# A minibinder against flavodoxin, mutation by mutation

The target is flavodoxin, and the sequence used here may cover a single domain of it.

Target sequence: MTRRILTCTTAAPPHHRTTAPPHHASMKTLLIVYHTMTGGTRQMAEAAAAAARTQEGVAVVLKRAAEAGPDDVLAADGYLFATPENLAAIAGMMKDFFDRCYYPALDRINGRPYATMICAGSDGQNALRQVERIATGWRLNPVAPGLIVCTHAQTPERILAPKQIEADDLARCAALGEGLAAGLALGVF

Starting binder, 67 residues: NDAEYADLVIEMVLKNEPESRAEFVELVERLLRANGLDPEAFAAVIESVAAEIFEGGGREEFYRRRQ

The predicted pose of the binder on its target:
């Protein structure tokens, strides 16, 4: 199995020119679920949510993993999961969210689109792989490459310090949120 | 920036396994227009990717690599 994964790089700010006109009668819902320890993943999730909200025909629900539940999952048409990589794995609170929602959602959300964002020190690959394995078990449809943002925190002090995500990385998060929302609204998935 | 967004859109459409070159181009252009971008500004990259995927068996190799 070969996958393309967005690498930790810097990029230009996101593009936000216009809101597309909808042609359908119903609103789609994008659920963004995130966990954060030091603020990095929150910045990423908020950038994606803000960009997604520029799209007509989609409602964006942004929730912390501890506050999201099965009703949120069942009500959404697509998902963006955002978690730090902690100890080479997804954050425990994100795993808790997945565990609480699995059986209530089983066989009721098959084929729904999702994407993933990881906030990591220098890697993030194992956390991304874990989300993708869980989402496959949920029978979700991966519609974008996973986005890994590396903060390069290497000392205990920097690992524990509040994070500041680079503008170019936030632009990539925004692009992912915007594209996912537009795809939902237009029925691309 | 606009180029990064176009690249993402192309990859998103490819992941949904369009059945034809025409479908691939239509979906990419639809997503670009939804965000206020002119598809003709990206015609070269769209055509290049379409050729790679839909000519000479490139489609099977592309999706095999992503399995």
């Amino acid at each position: 199995m070969t996958r393309r994964i967005l690498t930790c790089t810097t990029a230009a700010p996101p593009h936000h020119r216009t809101t597309a006109p909808p042609h359908h009668a119903s609103m789609k819902t994008l659920l963004i679920v995130y966990h954060t320890m030091t603020g990095g993943t929150r910045q990423m999730a908020e950038a994606a949510a803000a960009a997604a909200r520029t799209q007509e025909g989609v409602a964006v629900v942004l929730k912390r993993a501890a506050e999201a539940g099965p009703d949120d999952v069942l009500a959404a048409d697509g998902y963006l999961f955002a978690t730090p990589e902690n100890l080479a794995a997804i954050a425990g609170m994100m795993k808790d969210f997945f565990d609480r929602c699995y059986y209530p959602a089983l066989d009721r959300i098959n084929g729904r689109p999702y994407a993933t964002m990881i906030c990591a020190g220098s890697d993030g690959q194992n956390a991304l792989r874990q989300v993708e394995r869980i989402a496959t078990g949920w029978r979700l449809n991966p519609v974008a490459p996973g986005l890994i943002v590396c903060t390069h925190a290497q000392t205990p002090e920097r690992i524990l310090a509040p994070k500041q995500i680079e503008a170019d990385d936030l632009a990539r998060c925004a692009a992912l949120g915007e594209g996912l929302a537009a795809g939902l609204a237009l029925g691309v998935f | 920036n606009d180029a990064e967004y176009a690249d993402l859109v192309i990859e998103m459409v490819l992941k949904n396994e369009p059945e034809s070159r025409a479908e691939f181009v239509e979906l990419v252009e639809r997503l670009l227009r939804a965000n206020g971008l002119d598809p003709e500004a990206f015609a070269a990259v769209i055509e290049s990717v379409a050729a790679e995927i839909f000519e000479g068996g490139g489609r099977e190799e592309f999706y095999r690599r992503r399995q």

The site is a largely nonpolar face of the target, running along a helix through A175, L176, G179, A182 and L186, with the charged R172 and E178 alongside. Target loops flank it with V143, A144 and P145, and with V188 and F189. Every structure and outcome below is computed, and none comes from a binding experiment.

On the binder's helix 1, E4 forms a salt bridge with target R172. Binder Y5, L8 and M12 lie along the target helix, while E11, K15 and N16 meet the loops. From helix 2, R30 rests on target L186, L31 on target A182 and V188, and N35 on target E178. All mutations are in the binder, and each step is built on the running best and compared with it.

## The rim of the site

Step 1, N16Q/N35I, is computed to be strongly unfavorable. In the starting design, N16 touches target F189 and N35 touches target E178. With one amide lengthened and the other replaced by a branched hydrocarbon, the binder cannot be placed reliably on the target. There are no new contacts to interpret, and neither mutation can be blamed alone. The starting design remains the running best.

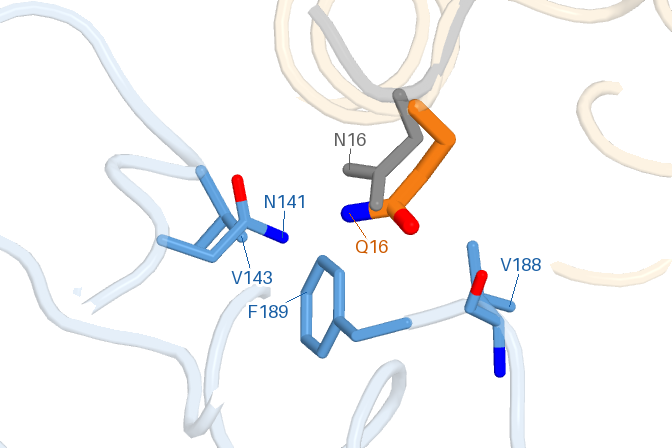
N16Q, with the variant laid onto the earlier pose, shows the old side chain in gray, the new one in orange and target N141, V143, V188 and F189 in blue. These views use one predicted model apiece and draw its polar contacts as dashes; only those that persist from model to model count as bonds in the text.

Step 2 makes K15A/N16Q, and the prediction is strongly favorable. K15 lies across target V143, A144 and P145, whereas the small A15 touches only V143. Q16 keeps the contact with target F189, and the binder resettles so that M12 also reaches target L180. Removing a long, charged side chain from a nonpolar loop may let helix 1 seat better, though the credit belongs to the pair. Both mutations are carried forward.

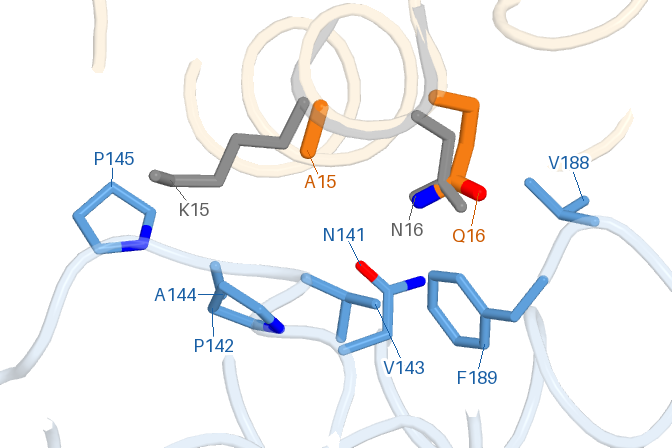
K15A/N16Q is shown with target N141 through P145, V188 and F189.

## The middle of helix 1

In step 3, L8Y is computed to be highly unfavorable. L8 sits against target A175 and L176, and the tyrosine variant has no dependable bound arrangement. A rigid ring tipped with a hydroxyl may be too large or too polar for this patch, and leucine stays.

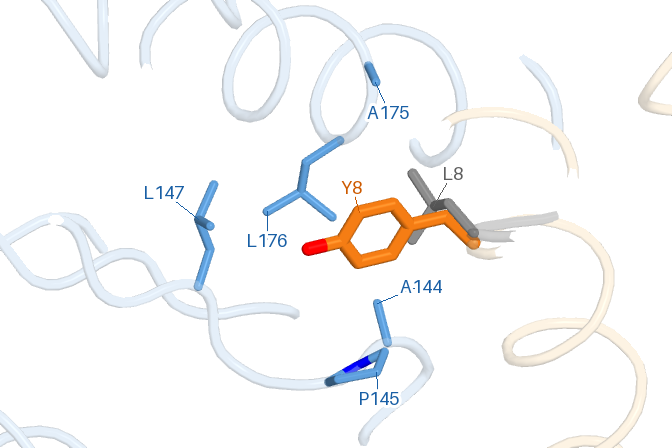
L8Y is laid onto the earlier pose beside target A144, P145, L147, A175 and L176.

Step 4, L8F, also comes out strongly unfavorable. Again, the fit of leucine against target A175 and L176 gives way to an uncertain placement. Phenylalanine has no hydroxyl, so the size and flat shape of the ring are the likelier problem for both aromatic variants. L8 is retained.

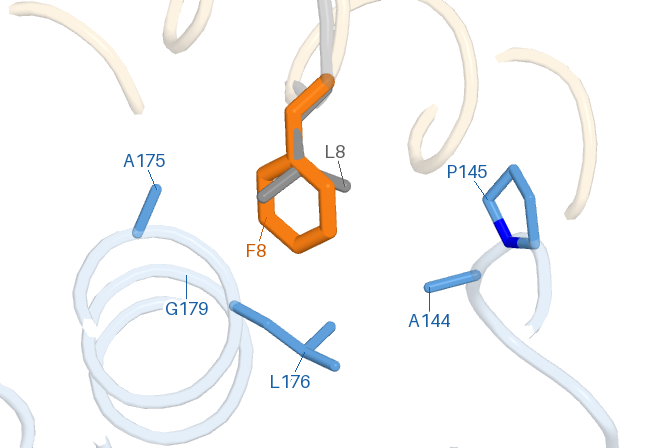
L8F is overlaid on the earlier pose with target A144, P145, A175, L176 and G179.

For M12F, step 5, the computed effect is strongly unfavorable. M12 reaches among target A144, G179, L180 and F189, linking the helix to both loops, while the F12 variant yields no trustworthy complex. A flexible methionine can probably follow a space that a rigid ring cannot. The running best is unchanged.

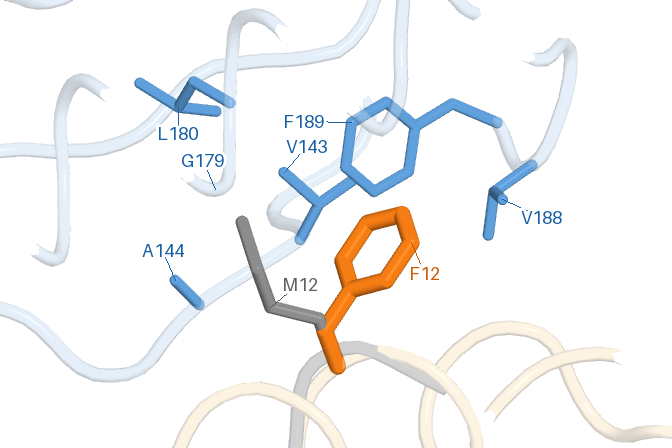
M12F is laid onto the earlier pose among target V143, A144, G179, L180, V188 and F189.

## The binder's C-terminus and helix 2

Step 6, Q67R, is computed to be favorable. Neither glutamine nor arginine at this terminal position holds a lasting contact with the target. The mutation adds positive charge to an acidic binder, but the contacts do not explain the gain. R67 joins the running best.

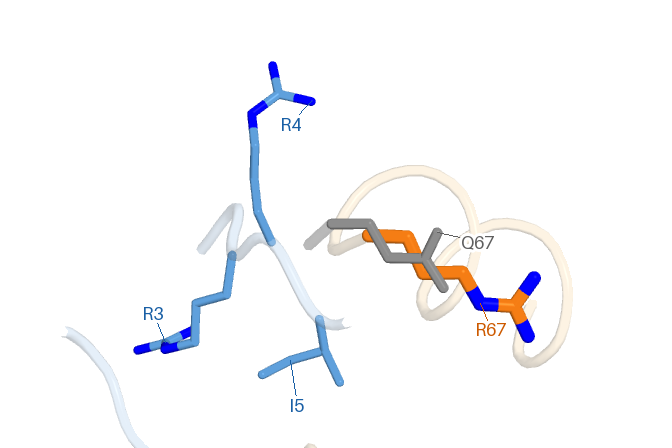
Q67R is shown with the old binder laid onto the new pose, near target R3, R4 and I5.

Step 7 makes N35I alone, with a favorable computed result. Like asparagine, I35 lies against target E178, and it may better suit the hydrocarbon stretch of that side chain. The binder moves, and the backbone of its A34 gains a hydrogen bond to target Q55. I35 is kept. The running best now contains both mutations from step 1, this time alongside A15 and R67, so their effect appears to depend on the surrounding sequence.

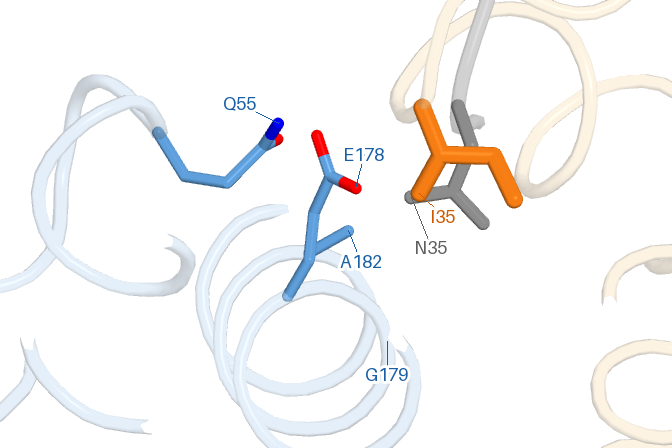
N35I appears beside target Q55, E178, G179 and A182.

## In and around the contact face of helices 1 and 2

A15E/E17R, step 8, is predicted to be strongly unfavorable. E15 still touches target V143, although the binder is displaced, and loop position 17 has no persistent partner before or after. A carboxylate beside a nonpolar valine may be costly, which would fit the gain when lysine leaves this position in step 2. The charge reversal at 17 could also contribute, and neither mutation is kept.

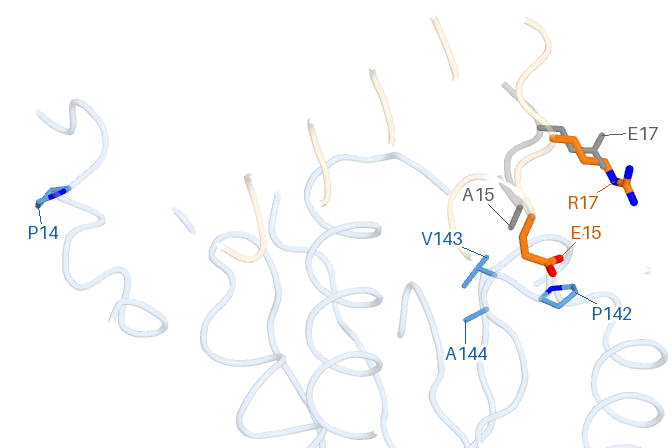
A15E/E17R is drawn with target P14, P142, V143 and A144.

Step 9, D7H/V45L, is computed to be about neutral. Position 7 on helix 1 and position 45 on helix 3 make no sustained contact with the target in either design, consistent with the lack of effect. The running best keeps D7 and V45.

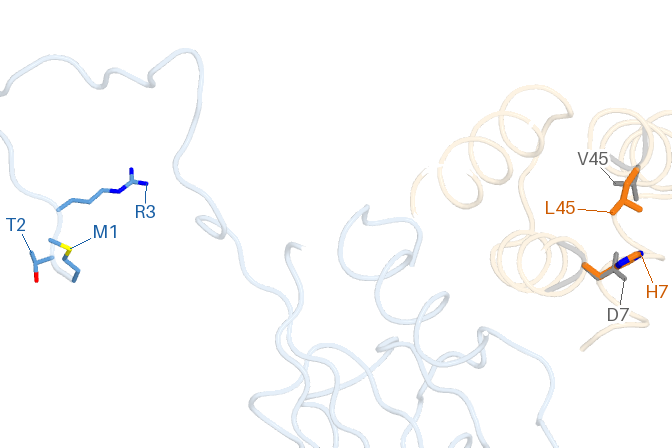
D7H/V45L is shown with target M1, T2 and R3.

In step 10, L31Y/R66P comes out unfavorable. In the running best, L31 touches target A182. Y31 spreads over target G179, A182, G183, L186 and V188 and hydrogen-bonds to the backbone of G179. As the binder adjusts, M12 gains target V143 and A34 gains target L186, but R30 loses its packing against L186. That loss may outweigh the added contacts, or proline may disturb helix 4, where position 66 has no regular target partner. The pair is dropped without separating these explanations.

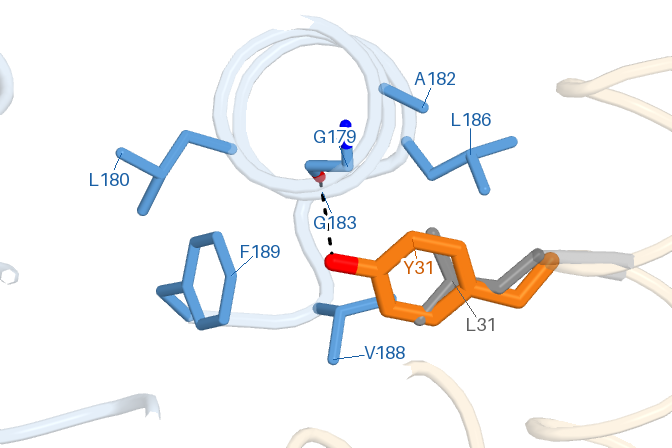
L31Y is shown among target G179, L180, A182, G183, L186, V188 and F189.

Step 11 introduces L27R/F42Y and is computed to be highly unfavorable. L27 only grazes target V188, and R27 holds no contact there; position 42 on helix 3 stays off the interface. The binder nevertheless moves, and M12 loses target L180. One possibility is that the original nonpolar residues support the binder's own fold, which more polar replacements distort. Both mutations are discarded.

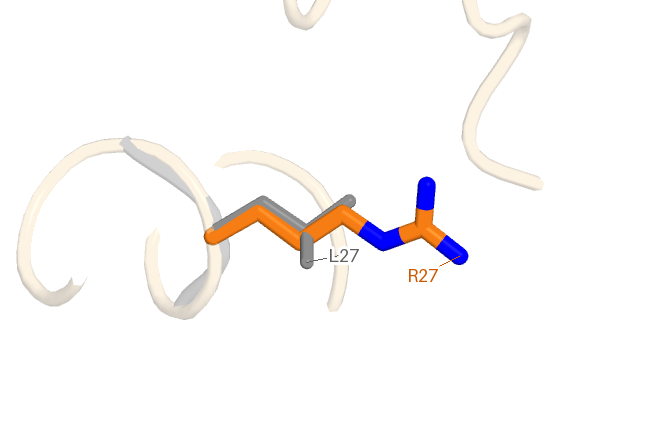
L27R is shown with the old binder laid onto the new pose and no target residue near enough to draw.

D7F, in step 12, has a strongly unfavorable computed effect. Neither aspartate nor phenylalanine engages the target consistently, yet the binder changes position. The contacts leave this unexplained, and the neutral pair containing H7 suggests that losing the negative charge is not the whole cause. D7 stays.

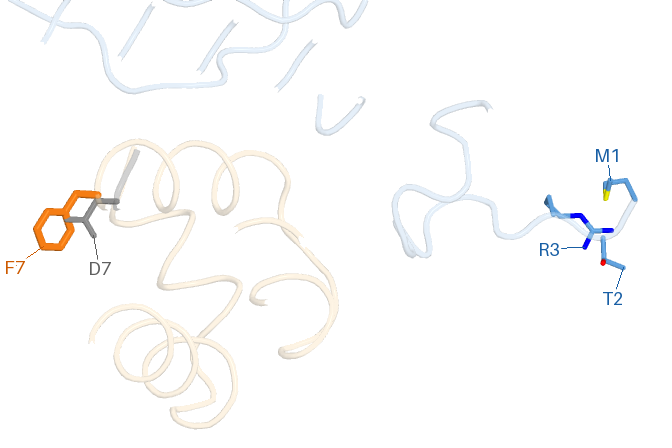
D7F appears with target M1, T2 and R3.

Step 13, Q16F/R65S, is computed to be unfavorable. F16 retains the contact that glutamine makes with target F189 and adds target N141 and V143 as the binder repositions. Position 65 on helix 4 lacks a stable target contact in both designs. The ring may nudge helix 1 out of its preferred seat, or serine, a weaker helix former than arginine, may loosen helix 4. The running best stands.

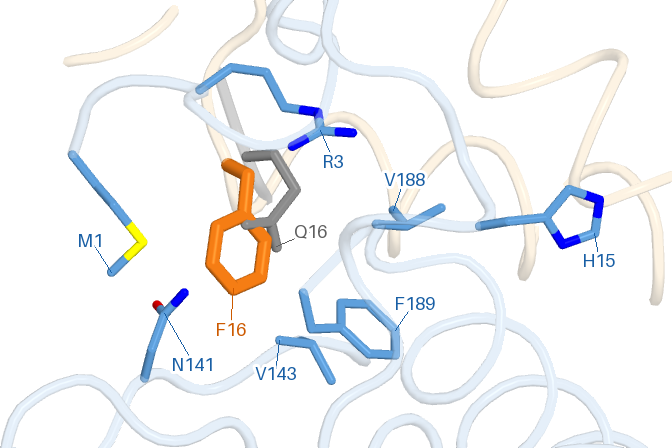
Q16F is drawn with target residues including N141, V143, V188 and F189.

With L27E, step 14 is strongly unfavorable in the prediction. Leucine's light touch on target V188 seems too little to explain why the variant has no reliable placement. Both variants with a charge at position 27 fare badly, whatever its sign, which suggests that a nonpolar side chain here helps hold the binder in shape. L27 is retained.

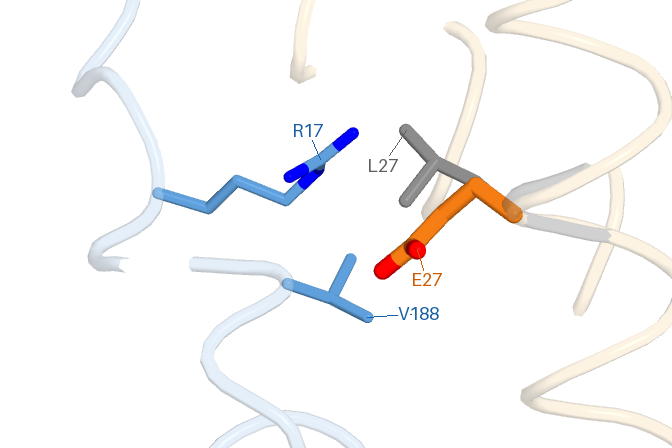
L27E is laid onto the earlier pose near target R17 and V188.

Step 15 combines I10V/R30L, and the computed outcome is strongly unfavorable. R30 lies against target L186 and donates a hydrogen bond to its backbone. L30 cannot make that bond and only brushes L186. The binder slips, also losing the bond from A34 to target Q55. Arginine plausibly anchors helix 2, although trimming I10, which has no lasting target contact, could weaken internal packing. Neither mutation is carried forward.

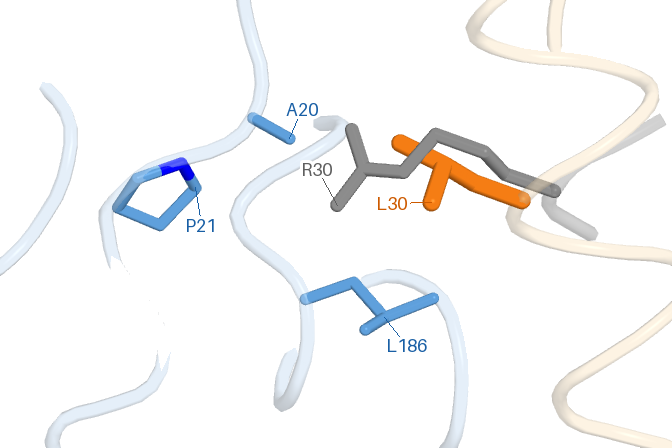
R30L is shown beside target A20, P21 and L186.

In step 16, A3Y/R30Y is computed to be unfavorable. Y30 still rests on target L186 in an altered pose, but the hydrogen bond to its backbone is gone. Position 3 remains outside the interface. Both replacements of R30 lose this bond and do worse, which supports a role for it, though each comes with a second mutation. The running best keeps A3 and R30.

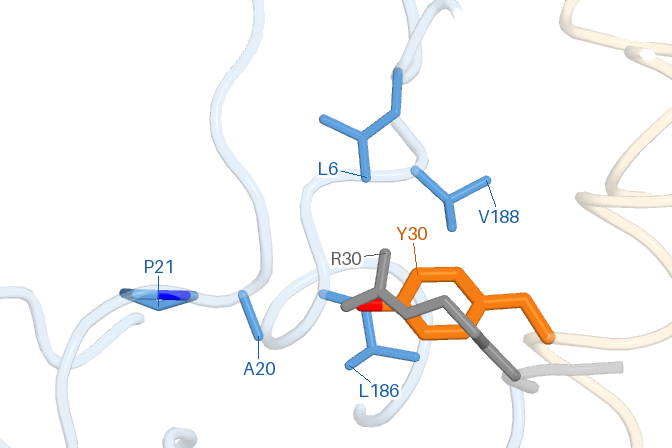
R30Y appears with target L6, A20, P21, L186 and V188.

## The two ends of helix 1

Y5R/V45E, step 17, makes little computed difference. Y5 covers target A175 and hydrogen-bonds to the backbone of target A171, whereas R5 forms a salt bridge with target E178. The binder moves and R30 loses its packing on target L186, while position 45 still has no regular partner. The new charge pair may roughly repay what is lost. The variant is not adopted.

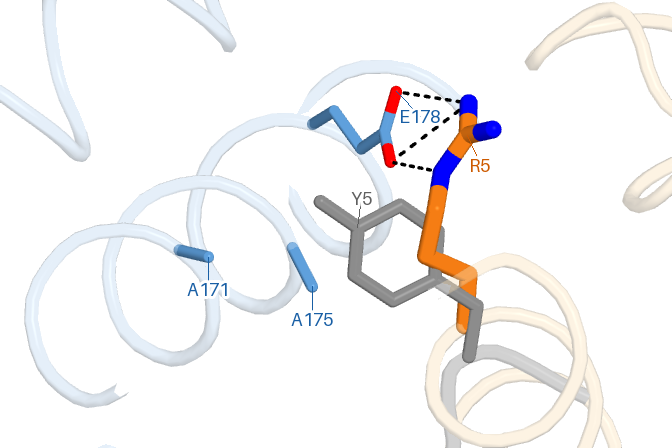
Y5R is shown with target A171, A175 and E178.

Step 18, Q16T, is computed to be roughly neutral. Q16 touches target F189, and after the binder resettles, the shorter, branched T16 touches both target V188 and F189. This position seems to accept either uncharged polar side chain, and the extra contact brings no clear benefit. Q16 stays.

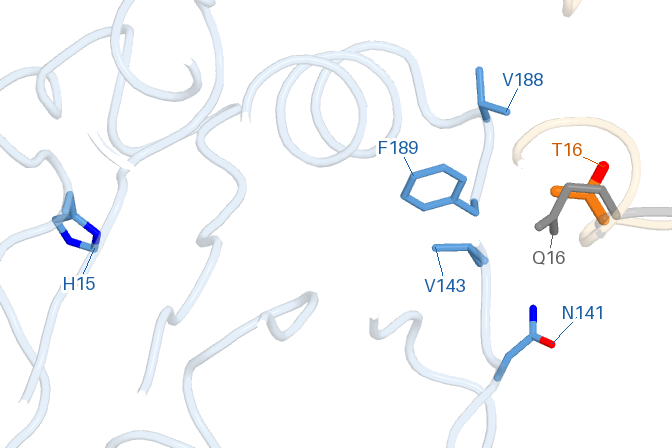
Q16T is drawn with target H15, N141, V143, V188 and F189.

## The whole interface

The best design overall is the one from step 7, carrying K15A/N16Q/N35I/Q67R. Relative to the start it is computed to be strongly favorable, and its interface is predicted with confidence.

Final binder: NDAEYADLVIEMVLAQEPESRAEFVELVERLLRAIGLDPEAFAAVIESVAAEIFEGGGREEFYRRRR

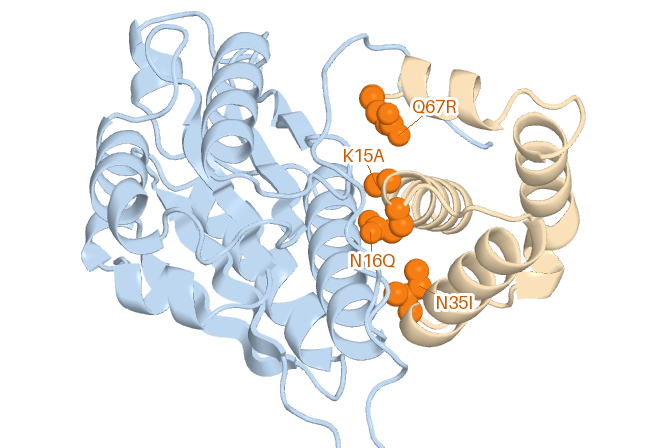
The whole final complex shows the target in pale blue, the binder in pale orange and the side chains that differ from the start as orange spheres.

The predictions favor a nonpolar, nonaromatic center on helix 1, with leucine at 8 against target A175 and L176, and methionine at 12 among target A144, G179, L180 and F189. At the loops they favor a small alanine at 15 together with glutamine or threonine at 16. The E4 salt bridge to target R172 and the E11 contact with target P145 are present in the final design but are not tested by mutation. Position 5 appears to accept tyrosine or arginine.

On helix 2, the predictions favor isoleucine at 35 beside target E178 and leucine at 27. Paired mutations also point to keeping arginine at 30, for its bond to the backbone of target L186, and leucine at 31 against target A182. Away from the interface, arginine is preferred to glutamine at 67, for no evident reason.

The changes predicted to be worth avoiding are aromatic rings at 8 and 12, phenylalanine at 7, charge at 27 and, less certainly, charge at 15. Broader contact is no guarantee of better predicted binding, since the variants carrying F16 or Y31 touch more of the target at those positions and still come out unfavorable.